The target was anthranilate phosphoribosyltransferase from Fastidiosibacteraceae, an enzyme of tryptophan biosynthesis. Its site was a largely helical surface of phenylalanine, proline and small nonpolar side chains, bordered by polar and charged ones.

Target sequence, possibly one domain of the enzyme: MEIESLVNQLLSDETSEDQQYQIIQQIDAELYEEQTLFELARTFLNYSIRVENPFAETVDIVGTGGDGCRTLNYSTLSALMVHELGAKVAKHGNRSATSKCGSFDFLQKLNVEIPDNPEAALNLLKEQGMVFLFAPFFHPIFAKVVNVRQRFAKEGKRTFFNVLGPLLNPMQVKRIVAGVYDERLLKPYLYALKNLGVTHAYIVYGDGMDEFSVCGANKVIKLEHDEVTEFSLHPEQLGFVRGRLDYLEAGDLYQNLAESKSLLNNEMLGAKQDTLILNAAAAMHVASGFVDTLSVQVKVIKDALSQGKFAHLIP

Starting design, a 67-residue minibinder: MIDFSDEELTEEDIEFGVEMFEKVQMLFNGEDLTEEEKEELREELRNLTEEERELLFKFVRLLEKIF

Modelled complex:
């Protein structure tokens, strides 16, 4: 079975919804094979509107979603924090997890500019050191599968589409923190990221979360050029108190903005802040090209919080 | 939590979403368009009814769920 050929067939105007459904099932049957996610990502990236990115140090922080947890948007907050500390960030696939107001509402409340053309995206990265990429603008081909995806969703079924997003950054970032909701994705993700040209990555399964967790052991793959290290990361190893998943529960958009502001102002101690610190530290570690240890990066984030460094990131 | 209750679309609504999103895409990445052609697309999108605008937003939210 040729993944590229199946994707081209899936996306053809001549392919019926029933045929699309069968093609997706066929691809899903091989989802956890070593090469499948890479072949999918490569093929869909060829359909994307890509932006040449001259900055090899650019980092993205992103998860697959679908972990069933209603948590704060730690990837967006981490992106803001590490950019404040000097990292160059191209964040792909931003969405408020808790709002029915639409895809831009959280970012609008943060006064974040969303580029309305590919050149503007590169200019924002050059001029500001950070850009947030609204994914539908860069991936128009997915319009062809909305019907069939609704059908799978109505049946309560996940598909390969649910795990593809973190692999599709249109600026081809070479440094990434990638969270996965299922540990079986760890090795296929490693294969995909490595073959897409990523040089520095953390790939994490956070004991049910698609991000680093303070509530349990994290299964982590570290990629540094060709060197691969697999390890378990327990929150206690970094000085965190073990949290509970229900301590991480988020509210609506307004509540999430208020909590995010309190966390960034160092005014809300506990599991939510520890989760933010851990994920921002992991992001900073990747962004730096793995300078020092993760423990040192945790201290860097804690010190920056205590110094009020992030106090104005949320107006 | 994302509330998906308003985001299911009929086949007809998806056809509308595809057509309108194609115009959004032409504005986003339309290097070959004249400024006059771009303004015509902008005017067409501005002239959407409130109902049509909501359909387009729902369609875009369905696209966003991939990411």
């Amino acid at each position: 079975m040729e993944i590229e050929s199946l994707v081209n067939q899936l996306l053809s105007d001549e392919t019926s919804e029933d045929q699309q459904y069968q093609i997706i099932q066929q691809i899903d049957a091989e989802l956890y094979e070593e090469q499948t996610l890479f072949e999918l990502a490569r093929t869909f990236l060829n359909y994307s509107i890509r932006v040449e990115n001259p900055f090899a140090e650019t980092v993205d922080i992103v998860g697959t979603g679908g972990d069933g947890c209603r948590t704060l948007n730690y990837s967006t907050l981490s992106a803001l924090m590490v950019h404040e500390l000097g990292a160059k960030v191209a964040k792909h696939g931003n969405r408020s997890a808790t709002s029915k107001c639409g895809s831009f509402d959280f970012l609008q409340k943060l006064n974040v500019e969303i580029p309305d053309n590919p050149e503007a995206a590169l200019n924002l990265l050059k001029e500001q050191g950070m850009v947030f990429l609204f994914a539908p603008f860069f991936h128009p081909i997915f319009a062809k599968v909305v019907n069939v995806r609704q059908r799978f969703a109505k049946e309560g079924k996940r598909t390969f589409f649910n795990v593809l997003g973190p692999l599709l950054n249109p600026m081809q970032v070479k440094r990434i923190v990638a969270g996965v909701y299922d540990e079986r994705l760890l090795k296929p993700y490693l294969y995909a990221l490595k073959n897409l040209g990523v040089t520095h990555a953390y790939i994490v399964y956070g004991d049910g979360m698609d991000e680093f967790s303070v509530c349990g052991a994290n299964k982590v793959i570290k990629l540094e050029h060709d060197e691969v290290t697999e390890f378990s990361l327990h929150p206690e190893q970094l000085g965190f108190v073990r949290g509970r998943l229900d301590y991480l529960e988020a509210g609506d958009l307004y509540q999430n903005l208020a909590e995010s502001k309190s966390l960034l102002n160092n005014e809300m101690l506990g599991a939510k802040q520890d989760t933010l610190i851990l994920n921002a530290a992991a992001a900073m570690h990747v962004a730096s090209g793995f300078v020092d240890t993760l423990s040192v990066q945790v201290k860097v984030i804690k010190d920056a919080l205590s110094q009020g460094k992030f106090a104005h990131l949320i107006p | 939590m994302i509330d998906f209750s308003d985001e299911e679309l009929t086949e007809e609504d998806i056809e509308f979403g595809v057509e309108m999103f194609e115009k959004v895409q032409m504005l986003f990445n339309g290097e070959d368009l004249t400024e006059e052609e771009k303004e015509e697309l902008r005017e067409e999108l501005r002239n959407l009814t409130e109902e049509e605008r909501e359909l387009l937003f729902k369609f875009v939210r369905l696209l966003e769920k991939i990411f």

The binder met the site mainly through its first and third helices and its terminal loops. All structures and changes in binding were computed, not measured. Each mutant was compared with the reference, the best design up to that point, which was initially the starting design.

Leu63Glu sharply decreased predicted affinity. Leu63, in the binder's third helix, had rested against the target's Pro136, Phe142, Ala143 and Val146, whereas the mutant could not be placed reliably. That nonpolar patch probably offered nothing to repay the cost of stripping water from a carboxylate.

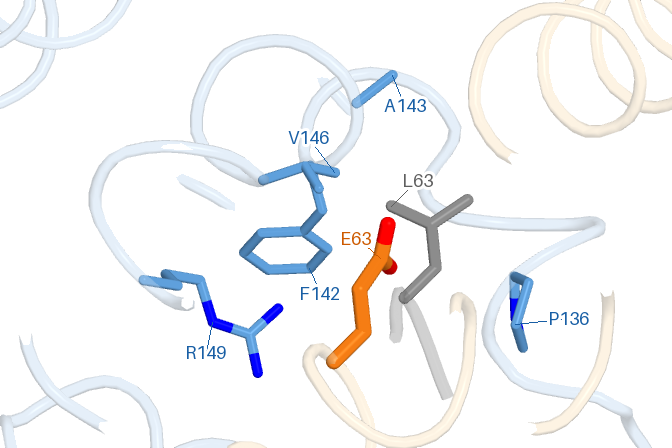
Leu63Glu near target Pro136, Phe142, Ala143 and Val146, with the old side chain gray, the new one orange and target residues blue. Each close-up shows one of several predicted models, with close polar atoms joined by dashes; the description keeps to bonds found in a majority of the models.

With Phe21Tyr/Leu63Arg, predicted affinity also decreased steeply, and no dependable complex emerged. The binder's Phe21, in the first helix, had lain against target Pro136 and Pro140. A charge at binder position 63 was again a plausible cause, although the hydroxyl added at 21 could have contributed.

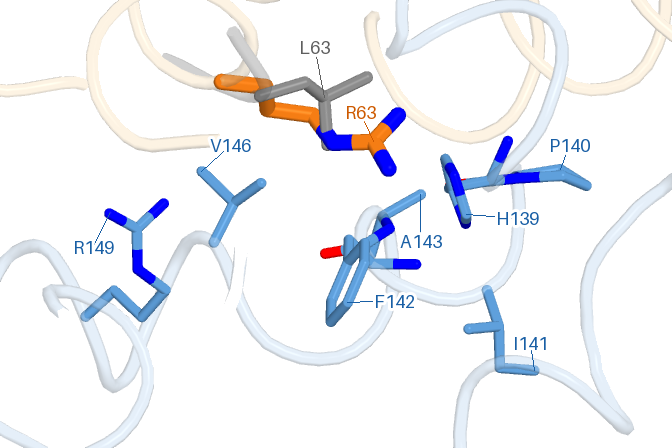
Leu63Arg, laid onto the reference pose, near target Phe142, Ala143 and Val146.

Met1Leu left predicted affinity essentially unchanged. The binder's N-terminal methionine had no stable partner, while leucine reached target Gly156. Binder Ile2, Glu8 and Glu64 gained contacts and Leu62 lost a backbone hydrogen bond to target Arg149, with no net benefit, so the swap was not kept.

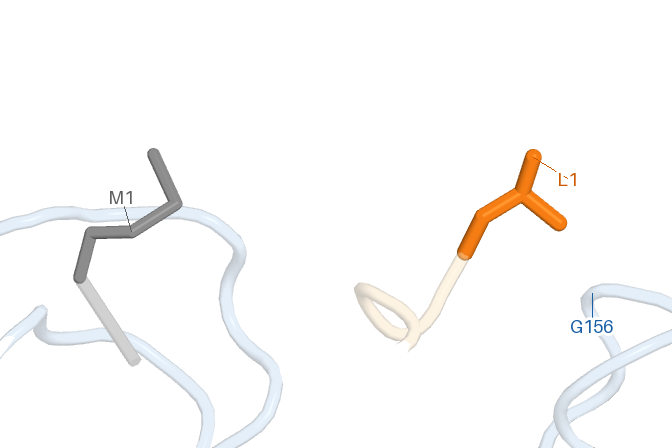
Met1Leu beside target Gly156, with the old binder laid onto the new pose.

Phe21Leu/Phe67Tyr brought a large decrease in predicted affinity and left the binder's placement uncertain. Its C-terminal Phe67 had nestled among target His92, Ala135, His139, Phe142 and Leu168. A hydroxyl may have fitted poorly there, or leucine may have covered the target's prolines less well than Phe21 had; the two effects could not be separated.

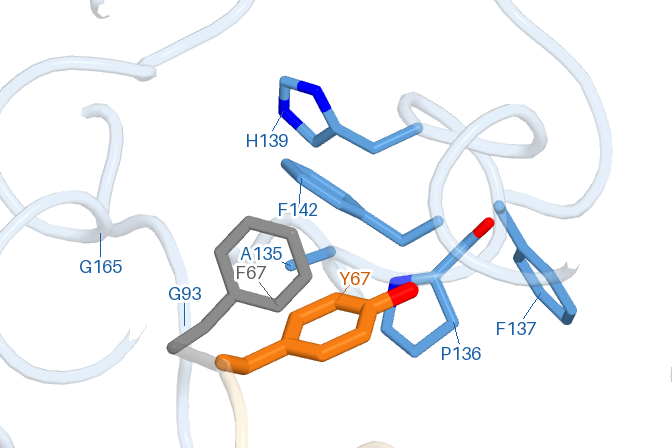
Phe67Tyr, laid onto the reference pose, near target Ala135, His139 and Phe142.

Phe28Met alone decreased predicted affinity greatly. Phe28, in the binder's first helix, had spanned target Ile49, Asp116, Asn117, Pro118, Phe137 and Phe138, and methionine yielded no trustworthy pose. Since methionine is also nonpolar, this pocket seemed to need the breadth and rigidity of a ring.

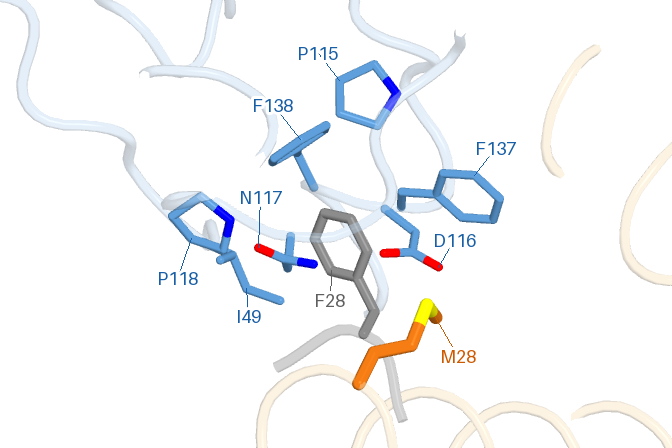
Phe28Met near target Ile49, Pro118, Phe137 and Phe138.

For Phe28Met/Ile66Tyr, the decrease in predicted affinity was likewise large, again without a reliable complex. Ile66, in the binder's third helix, had touched target Phe142, Arg149 and Phe161. Because Met28 was damaging by itself, the mutant showed only that Tyr66 could not rescue it.

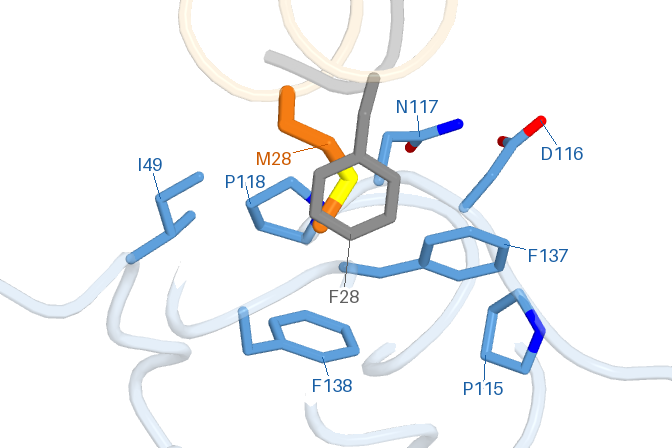
The Phe28Met swap of Phe28Met/Ile66Tyr, near target Ile49, Phe137 and Phe138.

Leu63Ile increased predicted affinity, and this mutant became the reference. Isoleucine kept leucine's contacts with target Pro136, Phe142 and Ala143 but gave up Val146, while the binder's Phe67 gained target Gly165. The contacts did not clearly explain the gain. Earlier branching may have seated the helix better while keeping the position nonpolar.

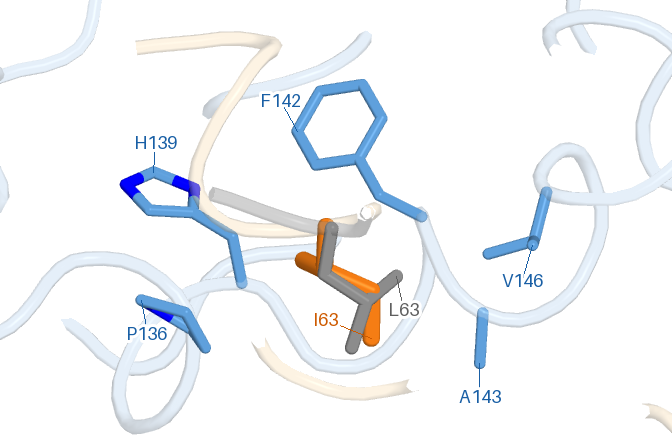
Leu63Ile among target Pro136, Phe142, Ala143 and Val146.

Predicted affinity decreased markedly with Glu7Ser/Phe59Tyr. In the binder's third helix, Phe59 had covered target Ala143 and Val146, but tyrosine held only Val146. In its N-terminal loop, Ser7 lost glutamate's faint contact with target Gln150, and the Glu8 salt bridge to target Lys154 and Leu9 backbone hydrogen bond to Gln150 both disappeared. The binder's Phe21 also moved from target Pro140 toward Phe137. Either a loosened loop or a hydroxyl on a nonpolar surface could have been responsible.

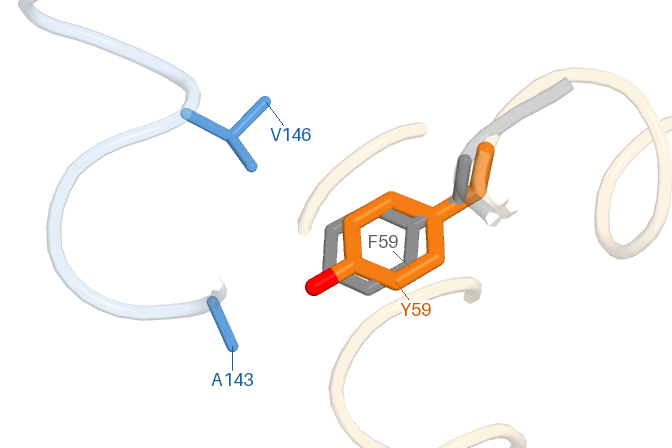
Phe59Tyr beside target Ala143 and Val146.

Glu8Met/Ile66Phe gave an increase in predicted affinity and replaced the reference, with Ile63 retained. The binder's Phe66 kept target Phe142, Arg149 and Phe161 and added Val145 and Val146, suggesting that the larger ring filled spare room. Its Met8 gave up the salt bridge to target Lys154 but lay along that residue and Gln150, whose side chains have nonpolar stems. The gain came despite lost contacts at binder Leu62, Ile63 and Phe67, and neither swap was tested alone.

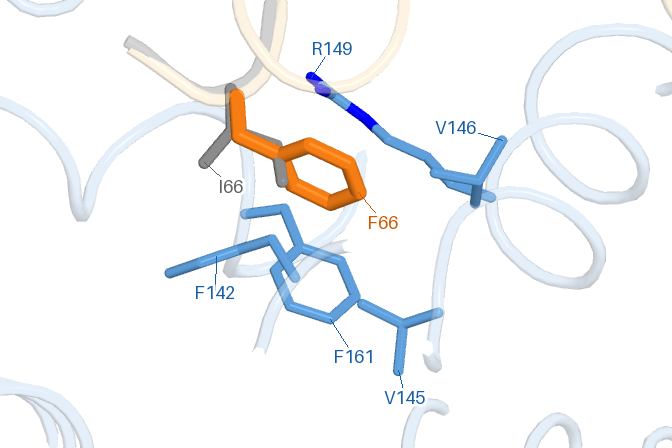
Ile66Phe among target Phe142, Val145, Val146, Arg149 and Phe161.

Ile14Val made no real difference to predicted affinity and was set aside. Like isoleucine, valine at this spot in the binder's first helix touched target Val146 and Asn147, while binder Met8 picked up target Ala153. The missing carbon was apparently dispensable.

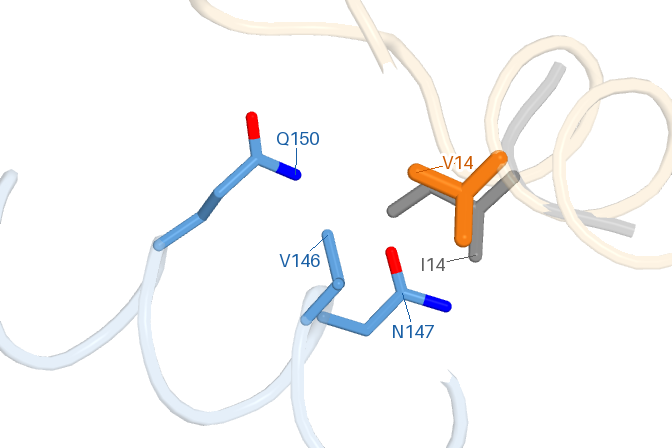
Ile14Val beside target Val146, Asn147 and Gln150.

A steep decrease in predicted affinity followed Val24Asn. Valine, in the binder's first helix, had pressed against target Phe137, which asparagine only grazed. The pose shifted, and binder Gln25 lost its hydrogen bond to the backbone of target Pro136. A polar amide was probably a poor partner for the aromatic ring, so even this small contact appeared to help position the helix.

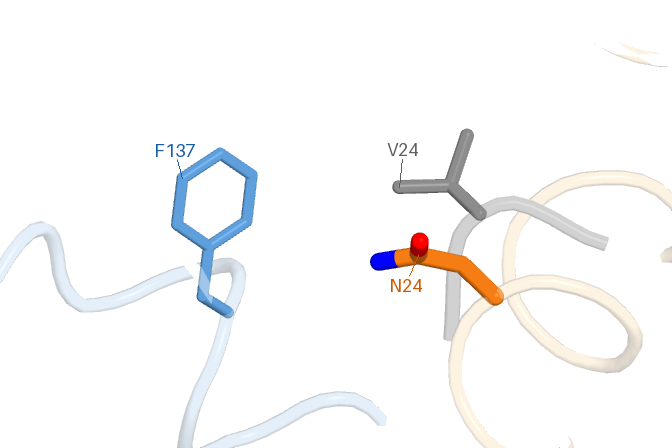
Val24Asn beside target Phe137.

Met1Leu/Phe28Arg decreased predicted affinity heavily. Arginine retained only target Asp116 and Phe137 from the pocket that phenylalanine had filled, and formed no salt bridge with the aspartate. Binder Val24 lost target Phe137, and Gln25 lost its hydrogen bond to Pro136. Leu1 merely brushed the target and had been neutral earlier, so the missing ring at binder position 28 was the likely cause.

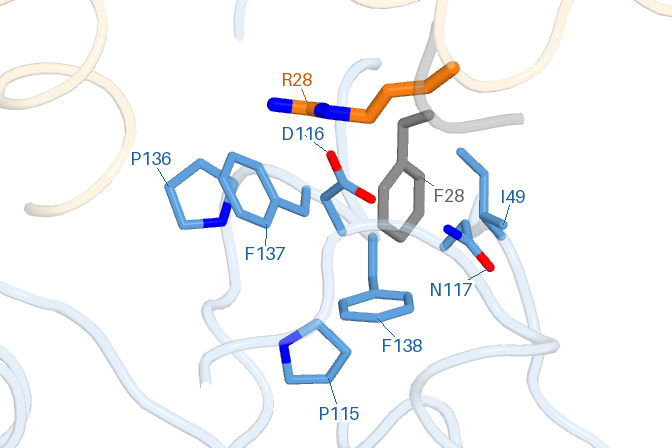
Phe28Arg near target Ile49, Asp116, Phe137 and Phe138.

After Phe4Tyr, predicted affinity stayed about level, and the reference stood. Phe4, in the binder's N-terminal loop, had touched target Ala153, whereas tyrosine found no lasting partner. That peripheral contact evidently contributed little.

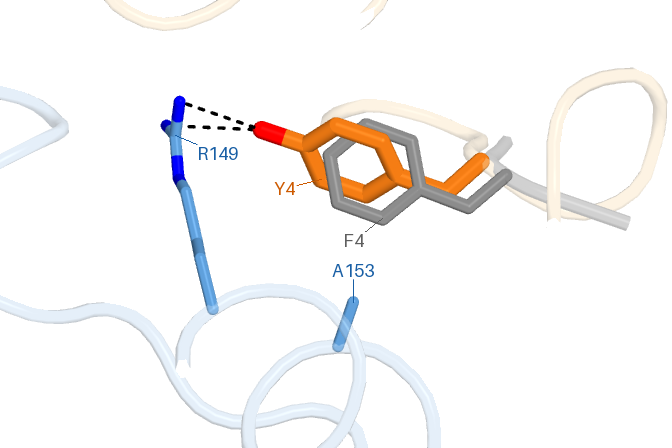
Phe4Tyr near target Arg149 and Ala153.

Val18Trp/Phe21Lys produced a large decrease in predicted affinity, with no credible pose. In the binder's first helix, Val18 had only just reached target Ala143, and Phe21 had covered Pro136 and Pro140. Tryptophan may have crowded the interface, or lysine may have been a poor substitute for a ring against prolines.

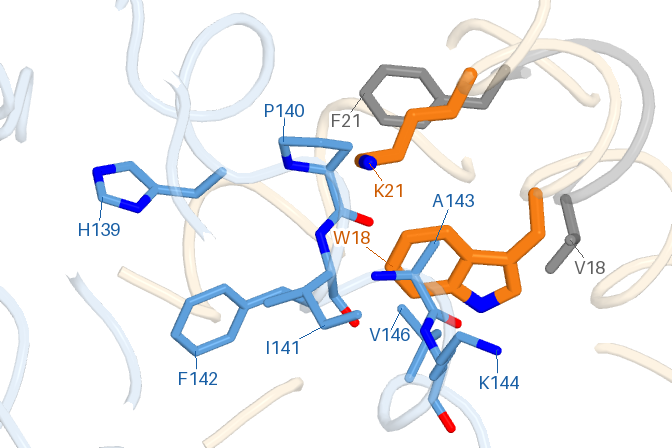
Val18Trp/Phe21Lys, laid onto the reference pose, near target Pro140, Ala143 and Lys144.

With Val18Lys/Gln25Ile, predicted affinity increased, and both swaps joined the reference. The binder's Lys18 made fuller contact with target Ala143 than valine had, presumably through its long nonpolar stem. Its Gln25 had hydrogen-bonded to the backbone of target Pro136 and Phe137 and touched Pro140; isoleucine gave up those bonds and leaned on Phe137 and Pro140. Nonpolar packing may have been worth more than the hydrogen bonds, though neither swap could be credited separately.

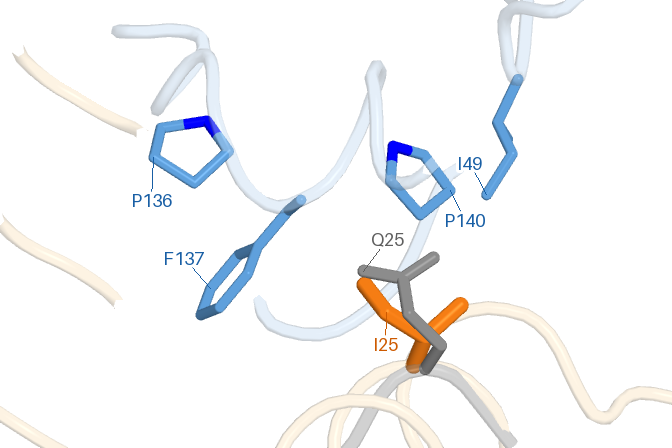
Gln25Ile near target Pro136, Phe137 and Pro140.

Met8Tyr had no appreciable effect on predicted affinity and was not adopted. Tyrosine touched the same target residues as methionine, Gln150, Ala153 and Lys154, suggesting that this part of the binder's loop accepted either a flexible chain or a ring.

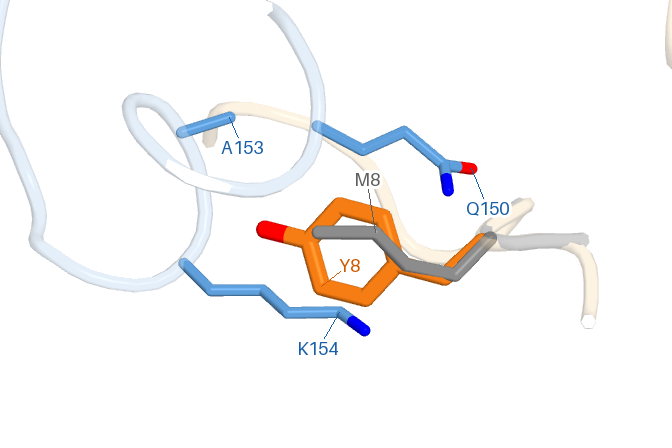
Met8Tyr beside target Gln150, Ala153 and Lys154.

The best design overall carried Glu8Met/Val18Lys/Gln25Ile/Leu63Ile/Ile66Phe. Its predicted affinity was far above that of the starting design, and its interface was modelled with confidence.

Final design: MIDFSDEMLTEEDIEFGKEMFEKVIMLFNGEDLTEEEKEELREELRNLTEEERELLFKFVRLIEKFF

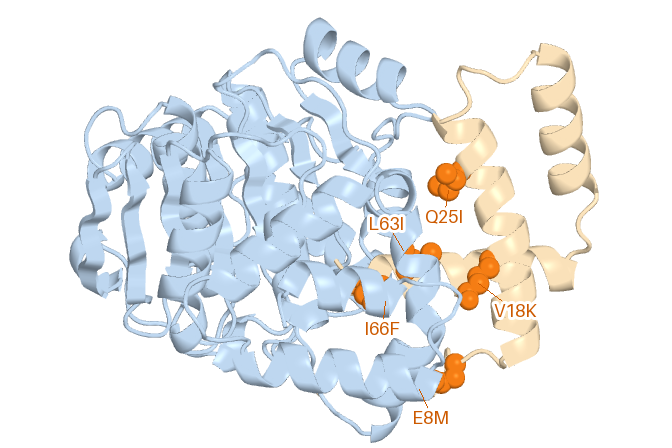
The whole final complex, with the target pale blue, the binder pale orange and the side chains that differ from the start as orange spheres.

The predictions favored a binder that covered this site with well-fitted nonpolar side chains. The clearest preferences, each shown by a single swap, were phenylalanine at binder position 28 in the pocket by target Ile49, Phe137 and Phe138, valine at 24 against target Phe137, and isoleucine at 63 over target Pro136 and Ala143.

Evidence from paired swaps favored keeping the binder's Phe21 on target Pro136 and Pro140, Phe59 on Ala143 and Val146, and Phe67 by His92 and Phe142. It also favored binder Phe66, reaching target Val145 and Phe161, together with Met8, and binder Ile25 together with Lys18. Binder positions 1, 4, 8 and 14 tolerated the conservative or similarly bulky single swaps tried.

The predictions argued against charge at binder position 63, a polar amide at 24, and trading the ring at 28 for a flexible chain, whether nonpolar or charged. Tyrosine at 21, 59, 66 or 67 appeared only in paired mutants with much lower predicted affinity, so a hydroxyl within this nonpolar interface remained suspect, though never tested alone.